The target was competence protein ComFB: MLNISNYYERLVIDQLWRLAEQADEPFSQAFQEDVACLALNKLPPCYVRNTIDKGINVNEQQYQEMAGAVDIAVEQAIQQVLRRPREHRND

The starting nanobody, numbered sequentially rather than by an antibody scheme, was: QLQLVESGGGLVQAGGSMRLSCAASGSFGNSFMGWHRQAPGKQRELVAAIFLRSTDYDDSVKGRFTISRDNTKNTVYLQMNSLKVEDTAVYYCARYSMSGDYTLPYWGQGTQVTVSS

Backbone model:
Amino acid sequence: MLNISNYYERLVIDQLWRLAEQADEPFSQAFQEDVACLALNKLPPCYVRNTIDKGINVNEQQYQEMAGAVDIAVEQAIQQVLRRPREHRND
Amino acid sequence: QLQLVESGGGLVQAGGSMRLSCAASGSFGNSFMGWHRQAPGKQRELVAAIFLRSTDYDDSVKGRFTISRDNTKNTVYLQMNSLKVEDTAVYYCARYSMSGDYTLPYWGQGTQVTVSS
């Protein structure tokens, strides 16, 4: 088993957590997964080895650029997920 | 039980303005709210959405429509300016459940907007 991950996965999860906290509403597993997939597919690949020092290869300027890209990607993903709700079975 | 009631629709001339209201029977807090519209023979489409302080608009209405909310009145508004015949549709208010099935929002009954040339 390779001990690697996409660094953006943590950033996307953190952003979703911040949005749910601001909304004072938990996000369902399905909503988080659908948004995360769309957001990650809008972001460039950023695979790193999983180590205790995950941030050691990312300086402050790089982090701020990545966080900004994540904010935009997550916002766009949420908008995309909600554009086609089901009509039936809503009372 | 949460209920959403749209009002403010009607007949308006092209170039005119109209404000739709969506009153909720209970608090919607900072929930994701949206306005959708359905023209005859077309599928319902998102027109505008509001979540926390963020707003989003379909490209066809940007610069002309503004979504807002007043949590003290549990009401979401859609201000529609520079109306076009193409804006003719039934407009529906929606509240999304982020903790439940987000693909099944709570819908209002709809209000007709008719734009005449």
């Amino acid at each position: 088993m390779l001990n690697i991950s996409n660094y953006y996965e943590r950033l996307v999860i953190d952003q979703l957590w911040r949005l749910a906290e601001q909304a004072d509403e938990p996000f369902s597993q399905a909503f988080q997964e659908d948004v995360a997939c769309l957001a990650l597919n809008k972001l460039p690949p950023c695979y790193v080895r999983n180590t205790i020092d995950k941030g050691i290869n990312v300086n402050e300027q790089q982090y701020q650029e990545m966080a900004g890209a994540v904010d935009i990607a997550v916002e766009q993903a949420i908008q995309q997920v909600l554009r086609r709700p089901r009509e039936h079975r809503n009372d | 039980q949460l209920q959403l009631v749209e009002s403010g629709g009607g007949l308006v001339q092209a170039g005119g303005s109209m404000r739709l209201s969506c009153a909720a029977s209970g608090s919607f807090g900072n929930s994701f709210m949206g306005w959708h519209r359905q023209a005859p023979g077309k599928q319902r489409e998102l027109v505008a959405a509001i979540f926390l302080r963020s707003t989003d608009y379909d490209d066809s209405v940007k610069g002309r429509f503004t979504i807002s909310r007043d949590n003290t009145k549990n009401t979401v508004y859609l201000q529609m300016n520079s109306l076009k015949v193409e804006d003719t549709a039934v407009y529906y208010c929606a509240r999304y459940s982020m903790s439940g099935d987000y693909t099944l929002p709570y819908w209002g009954q709809g209000t007709q907007v008719t734009v005449s040339s």

Nothing was measured in the lab; every structure and every effect on binding was a computed prediction.

The first mutant was Y102F/L104W, in CDR3. The binder's Tyr102 lay against the target's Phe31, Asp34 and Val81 and hydrogen-bonded to Asp34, while its Leu104 only grazed target Arg86. Introduced into this binder, the pair was a predicted setback for binding, and the starting sequence remained the working design. The mutant could not be placed reliably on the target. Losing the hydroxyl that reached Asp34 may have mattered, but so may the bulk of the tryptophan.

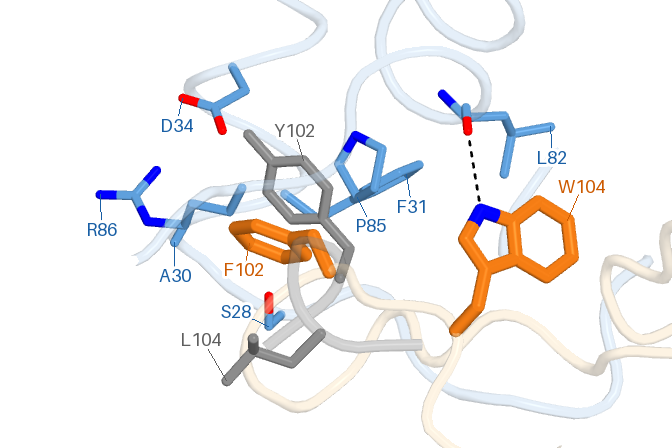
Y102F/L104W beside target Phe31, Asp34 and Arg86, with old side chains in gray, new ones in orange and target residues in blue. Each close-up shows one of several predicted models, with close polar atoms joined by dashes; only those that persist from model to model count as bonds in the text.

Y96R replaced a CDR3 tyrosine that rested on target Leu82 and hydrogen-bonded to its backbone. For predicted binding the mutation was beneficial, and it entered the working design. Arg96 itself only brushed target Leu82 and Pro85, but the nanobody shifted: its Phe51 met target Ile78, its Leu52 met target Leu19, and its Ser97 bonded to target Glu25, while its Phe32 left Ile78. The gain probably came from this reseating more than from the arginine's own contacts.

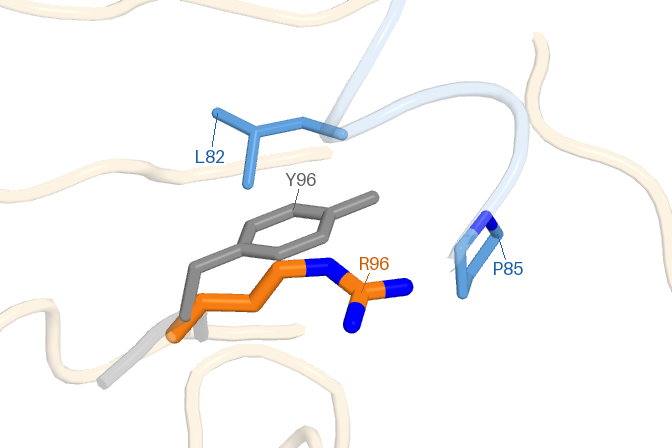
Y96R with target Leu82 and Pro85.

M98T altered a CDR3 methionine that lay among target Glu25, Phe27, Phe31 and Leu82, its backbone hydrogen-bonded to Glu25 and Ser28. Computed against the working design, binding came out essentially flat, so methionine stayed. Threonine kept the backbone bonds and both aromatic contacts and added hydrogen bonds to Glu25 and the backbone of target Pro26. It no longer reached Leu82, which binder Arg96 now engaged. The polar gains may have roughly offset the smaller hydrophobic surface.

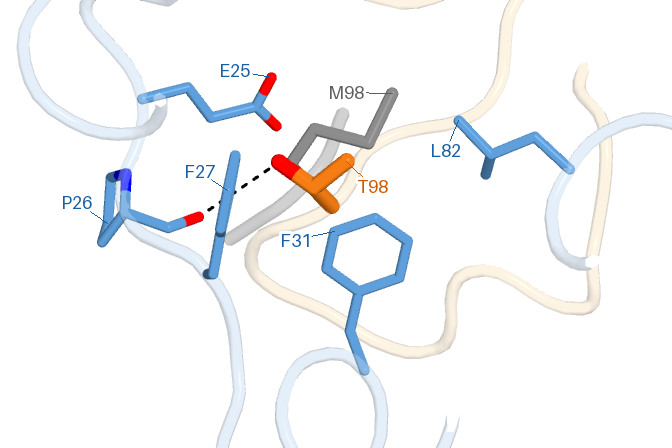
M98T among target Glu25, Pro26, Phe27, Phe31 and Leu82.

R96Q exchanged the CDR3 arginine, in light contact with target Leu82 and Pro85, for a shorter, uncharged side chain. The prediction showed no real change in binding, and arginine was retained. Gln96 settled on Leu82 and bonded to its backbone. Binder Phe32 picked up target Gln79 and binder Tyr102 added packing on target Ala30 and Asp34, but the backbone of binder Tyr57 lost its bond to target Arg83. A positive charge at 96 therefore seemed dispensable.

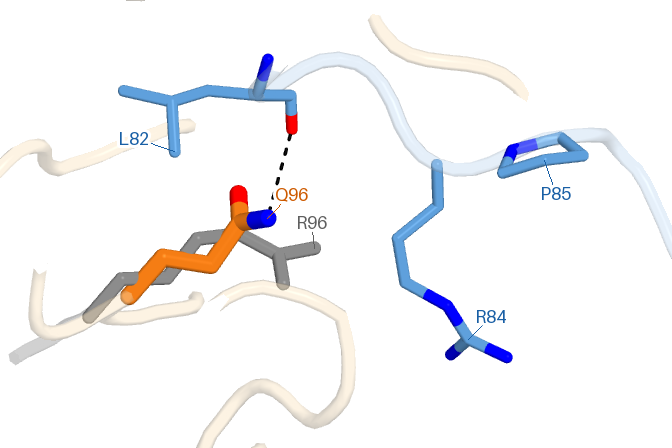
R96Q near target Leu82, Arg84 and Pro85.

M98L returned to the methionine that touched target Glu25, Phe27, Phe31 and Leu82. In this binder, leucine was a predicted improvement for binding and was carried forward. It preserved both backbone hydrogen bonds and the contacts with Phe27, Phe31 and Leu82, giving up only the packing against Glu25. No new contact explained the gain, though a less flexible hydrophobic side chain may have suited this aromatic patch.

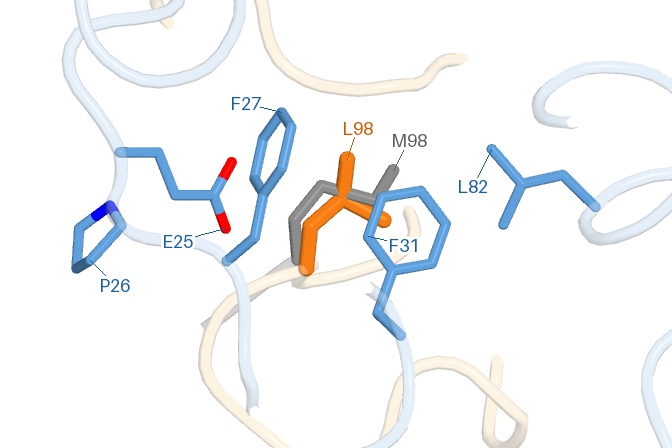
M98L with target Glu25, Phe27, Phe31 and Leu82.

F32A removed a CDR1 ring that leaned on target Leu82. For modelled binding to the target this was beneficial, and alanine joined the working design. Ala32 hardly reached Leu82, and the binder's Leu98 and Tyr102 lost their contacts with it too. Those losses did not account for the result; perhaps the ring had hindered the seating of neighbouring loops.

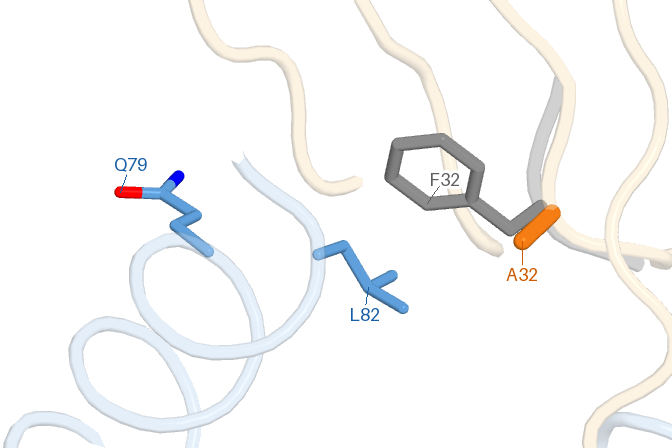
F32A beside target Gln79 and Leu82.

S99Q/Y102L changed two CDR3 residues. Ser99 sat against target Pro26 and used its backbone to bond with Glu25 and Pro26, while Tyr102 covered target Phe31 and Val81 and bonded to Asp34. Compared with the working design, the computed outcome was strongly negative for binding, and neither mutation was kept. No dependable binding geometry emerged. Leucine lacks both the ring and the hydroxyl, and glutamine needs more room than serine, so either could have been responsible.

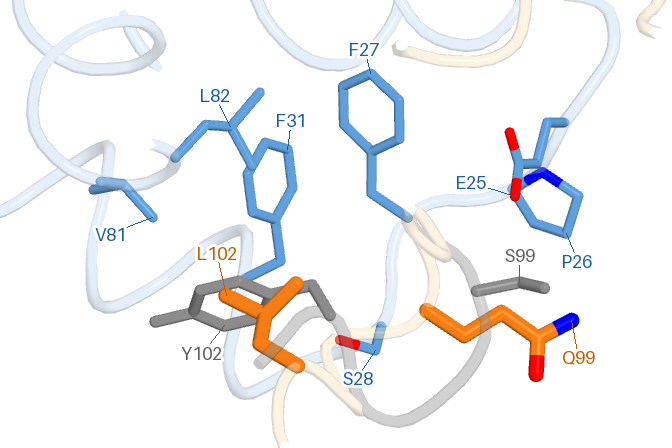
S99Q/Y102L superimposed on the working design's pose, with target Glu25, Pro26, Phe31 and Val81.

G100Y put an aromatic side chain on a CDR3 glycine that just touched target Ser28. Predicted binding decreased sharply, so glycine stayed. The mutant's position on the target was too uncertain to read contacts from. The loop may have had no room for a ring here, or may have needed a backbone conformation that glycine adopts more easily than other residues.

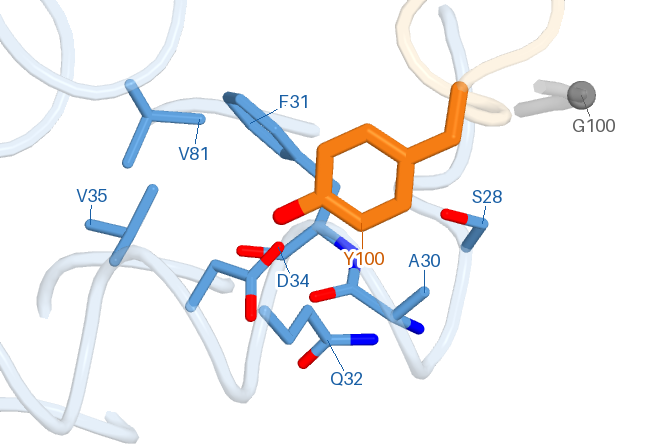
G100Y superimposed on the working design's pose, near target Ser28, Ala30, Phe31 and Asp34.

L98Y replaced the CDR3 leucine lying against target Phe27 and Phe31. Introduced here, tyrosine was a large setback for predicted binding and was dropped. The complex had no well-defined arrangement. Aromatic neighbours can suit a tyrosine, but this long, rigid ring probably could not fit while the backbone held its bonds to target Glu25 and Ser28.

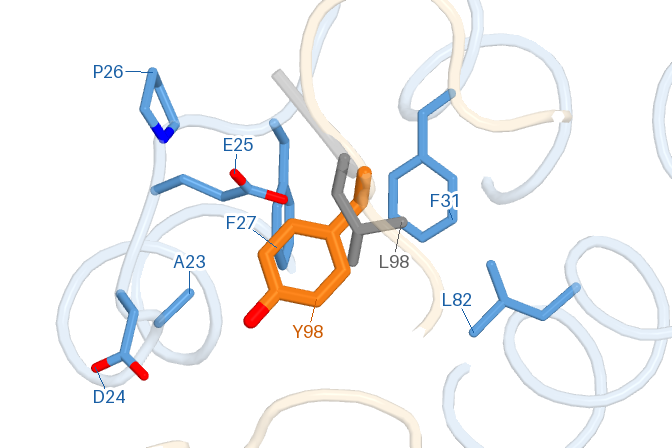
L98Y among target Glu25, Phe27, Phe31 and Leu82.

L52D placed a charge in CDR2, where leucine contacted Leu19, Gln22 and Ala23 on a target helix. For binding, this was predicted to be very harmful, and leucine was kept. Asp52 only skimmed Leu19 and Gln22. The binder's Asn30 and Ser99 gained bonds to target Glu25 and its Ala32 reached target Leu82, but Asn30 lost its bond to Gln22, binder Phe51 left Ala23, and binder Leu98 lost its backbone bond to Glu25. A carboxylate is costly to take out of water and was probably a poor match for this largely nonpolar patch.

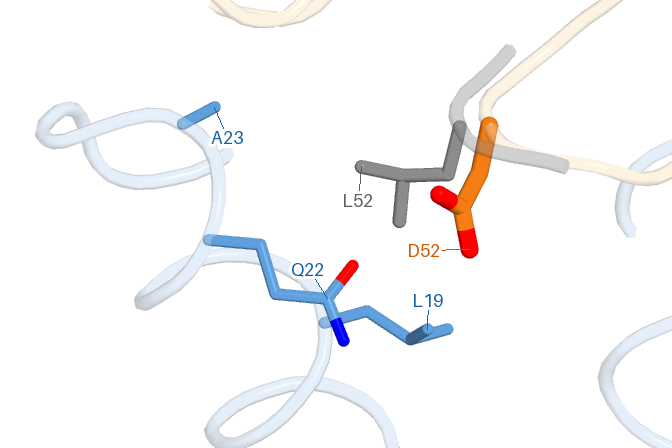
L52D facing target Leu19, Gln22 and Ala23.

L52H/S99F put rings in place of both that CDR2 leucine, on target Leu19, Gln22 and Ala23, and the CDR3 serine bonded to target Glu25 and Pro26. Computed binding fell far below that of the working design, which stayed as it was. Without a credible docked structure, the damage could not be assigned. Histidine is more polar than leucine and phenylalanine much larger than serine, so both were plausible causes.

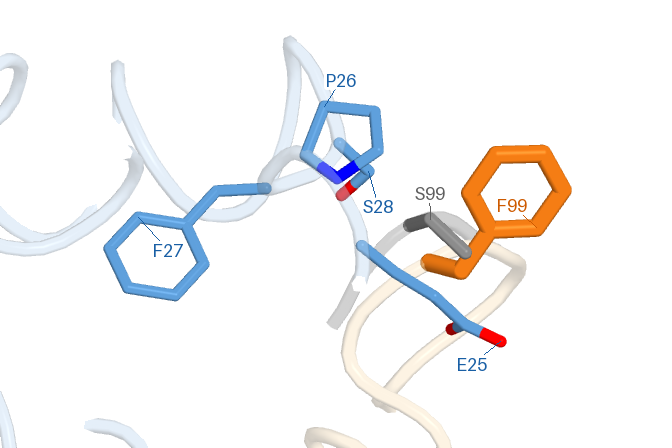
The S99F mutation of this pair, with target Glu25, Pro26, Phe27 and Ser28.

S99W changed only the serine, whose backbone paired with the target loop at Glu25 and Pro26. The result was a steep decrease in predicted binding, and serine remained. Trp99 kept the backbone bonds and lay against both residues. Elsewhere, a backbone bond to target Gln79 passed from binder Thr55 to Ser54, and binder Tyr102 reached target Ala30. These contacts did not explain so large a loss, although a bulky side chain might have strained the close pairing of the loops.

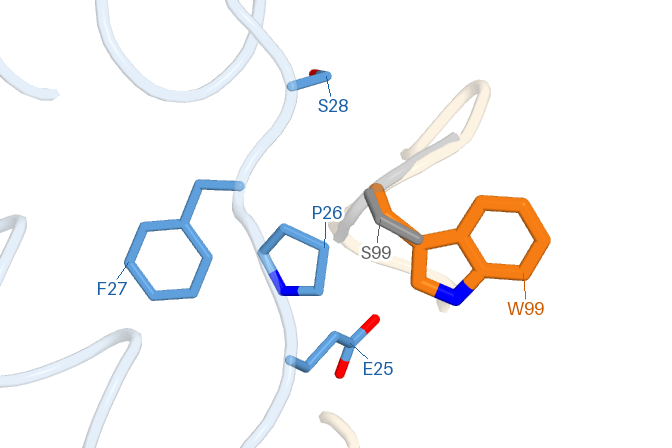
S99W alongside the target loop from Glu25 to Ser28.

D56Y replaced a CDR2 aspartate that touched target Gln79 and formed a salt bridge with target Arg83. In this binder it was a modelled setback for binding and was not adopted. Tyr56 lay against Arg83 and hydrogen-bonded to it, and binder Tyr102 again reached target Ala30, but the charge pair and the Gln79 contact were gone. A neutral hydrogen bond was apparently an inadequate substitute.

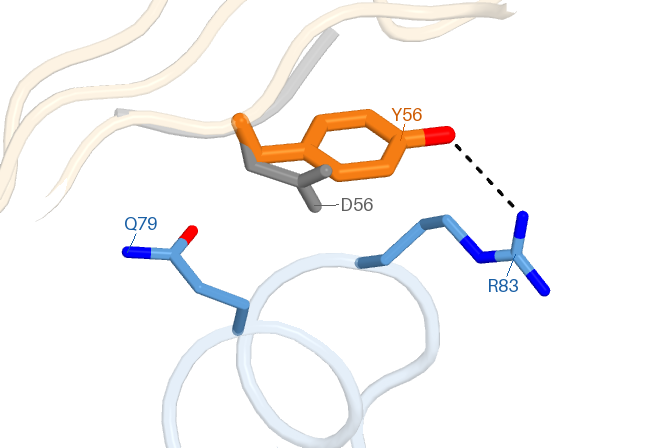
D56Y with target Gln79 and Arg83.

N30I/R96F made two positions hydrophobic. In CDR1, Asn30 bonded to the backbone of target Gln22 and touched Ala23; in CDR3, Arg96 grazed target Leu82. For predicted binding the combination was beneficial, and both mutations entered the working design. Ile30 made no persistent contact, whereas Phe96 rested on target Leu82 and Pro85. The binder's Ser31, His36 and Arg44 gained target Ala23, Pro85 and Glu87, respectively, while its Phe51 left Ala23, its Leu52 left target Leu19 and its Thr55 lost the bond to target Gln79.

A nonpolar ring against leucine and proline was a plausible source of the gain. However, neither mutation was tested alone, and the similar tyrosine had fared worse than arginine at 96 in an earlier background.

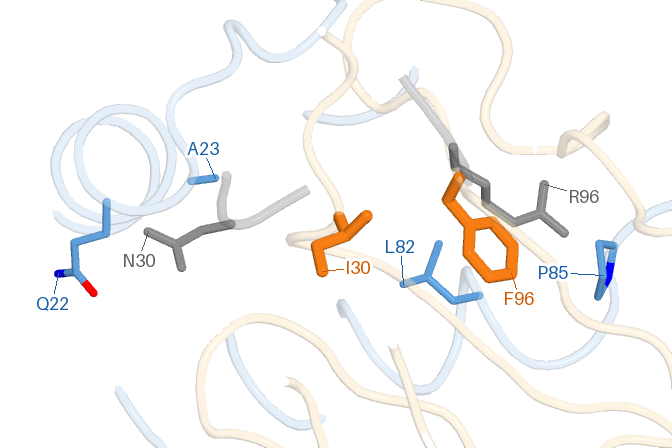
N30I/R96F with target Gln22, Ala23, Leu82 and Pro85.

D101N neutralized a CDR3 aspartate that formed a salt bridge with target Arg86. Against the working design, the computed outcome was negative for binding, so aspartate stayed. Asn101 had no lasting contact with the target. Binder Thr103 moved against Arg86, but binder Trp107 lost its bond to that residue's backbone. Because asparagine and aspartate are nearly the same size, the missing charge was the likeliest cause.

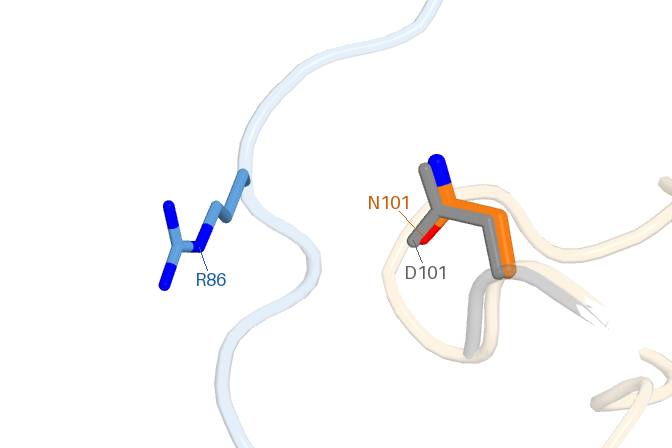
D101N beside target Arg86.

S99I brought a branched, nonpolar side chain to the CDR3 serine that touched target Pro26 and made backbone bonds to it and Glu25. Expected binding decreased greatly, and the mutation was discarded. The nanobody found no reliable placement. Together with the tryptophan result and the double mutants carrying glutamine or phenylalanine, this suggested that position 99 tolerated larger side chains poorly.

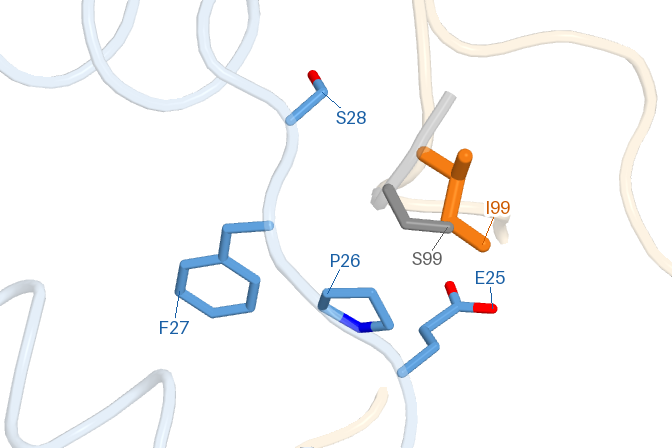
S99I near target Glu25, Pro26, Phe27 and Ser28.

L98I swapped the CDR3 leucine on target Glu25, Phe27 and Phe31 for its isomer. Introduced into the working design, it was a major predicted setback for binding, and leucine stayed. Ile98 kept the same partners and backbone bonds. Farther away, binder Ser31 traded its contact with target Ala23 for a bond to Asp24, and framework His36 and Arg44 lost their packing on target Pro85 and Glu87. The altered shape may have changed how the nanobody sat. Branching near the backbone was not a sufficient explanation, since threonine had earlier matched methionine.

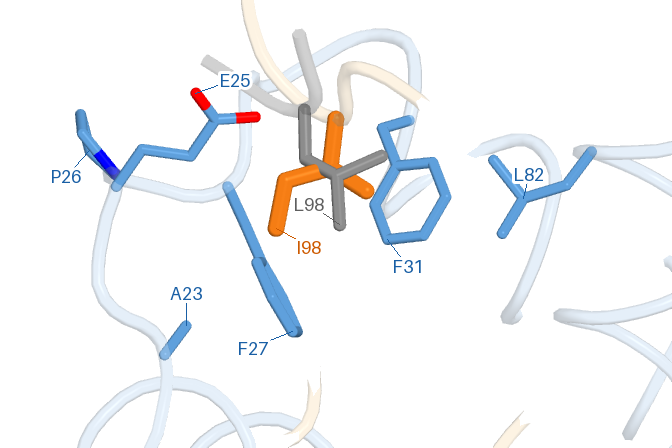
L98I among target Glu25, Phe27, Phe31 and Leu82.

The best design of the series carried N30I/F32A/Y96F/M98L and was predicted to bind far better than the start, with a confidently modelled interface: QLQLVESGGGLVQAGGSMRLSCAASGSFGISAMGWHRQAPGKQRELVAAIFLRSTDYDDSVKGRFTISRDNTKNTVYLQMNSLKVEDTAVYYCARFSLSGDYTLPYWGQGTQVTVSS

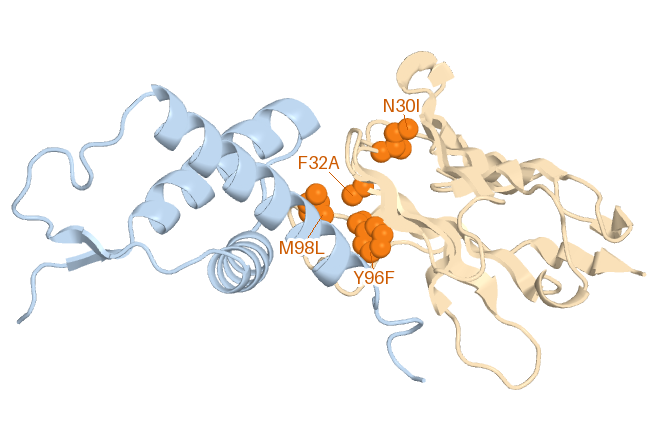
The whole final complex, with the target in pale blue, the binder in pale orange and the side chains that differ from the start as orange spheres.

On this target, the predictions favored a CDR3 that paired its backbone with the target loop from Glu25 to Ser28. That meant leucine at binder position 98, against target Phe27 and Phe31, followed by a small serine at 99 and glycine at 100. Tyrosine at 102 offered a ring to target Phe31 and Val81 and a hydroxyl to Asp34, although it was only ever replaced in double mutants. Aspartates at binder positions 56 and 101 were preferred opposite target Arg83 and Arg86.

Around that core, the favored design set the hydrophobic Phe51 and Leu52 of CDR2 against the target helix bearing Leu19, Gln22 and Ala23, and its framework His36, Arg44 and Trp107 along the target loop from Pro85 to His88. Alanine was preferred to phenylalanine at 32, and binder Phe96, on target Leu82 and Pro85, was favored in company with Ile30. The predictions argued against enlarging 99 or 100, placing tyrosine or isoleucine at 98, putting an acid at 52, or removing either salt bridge.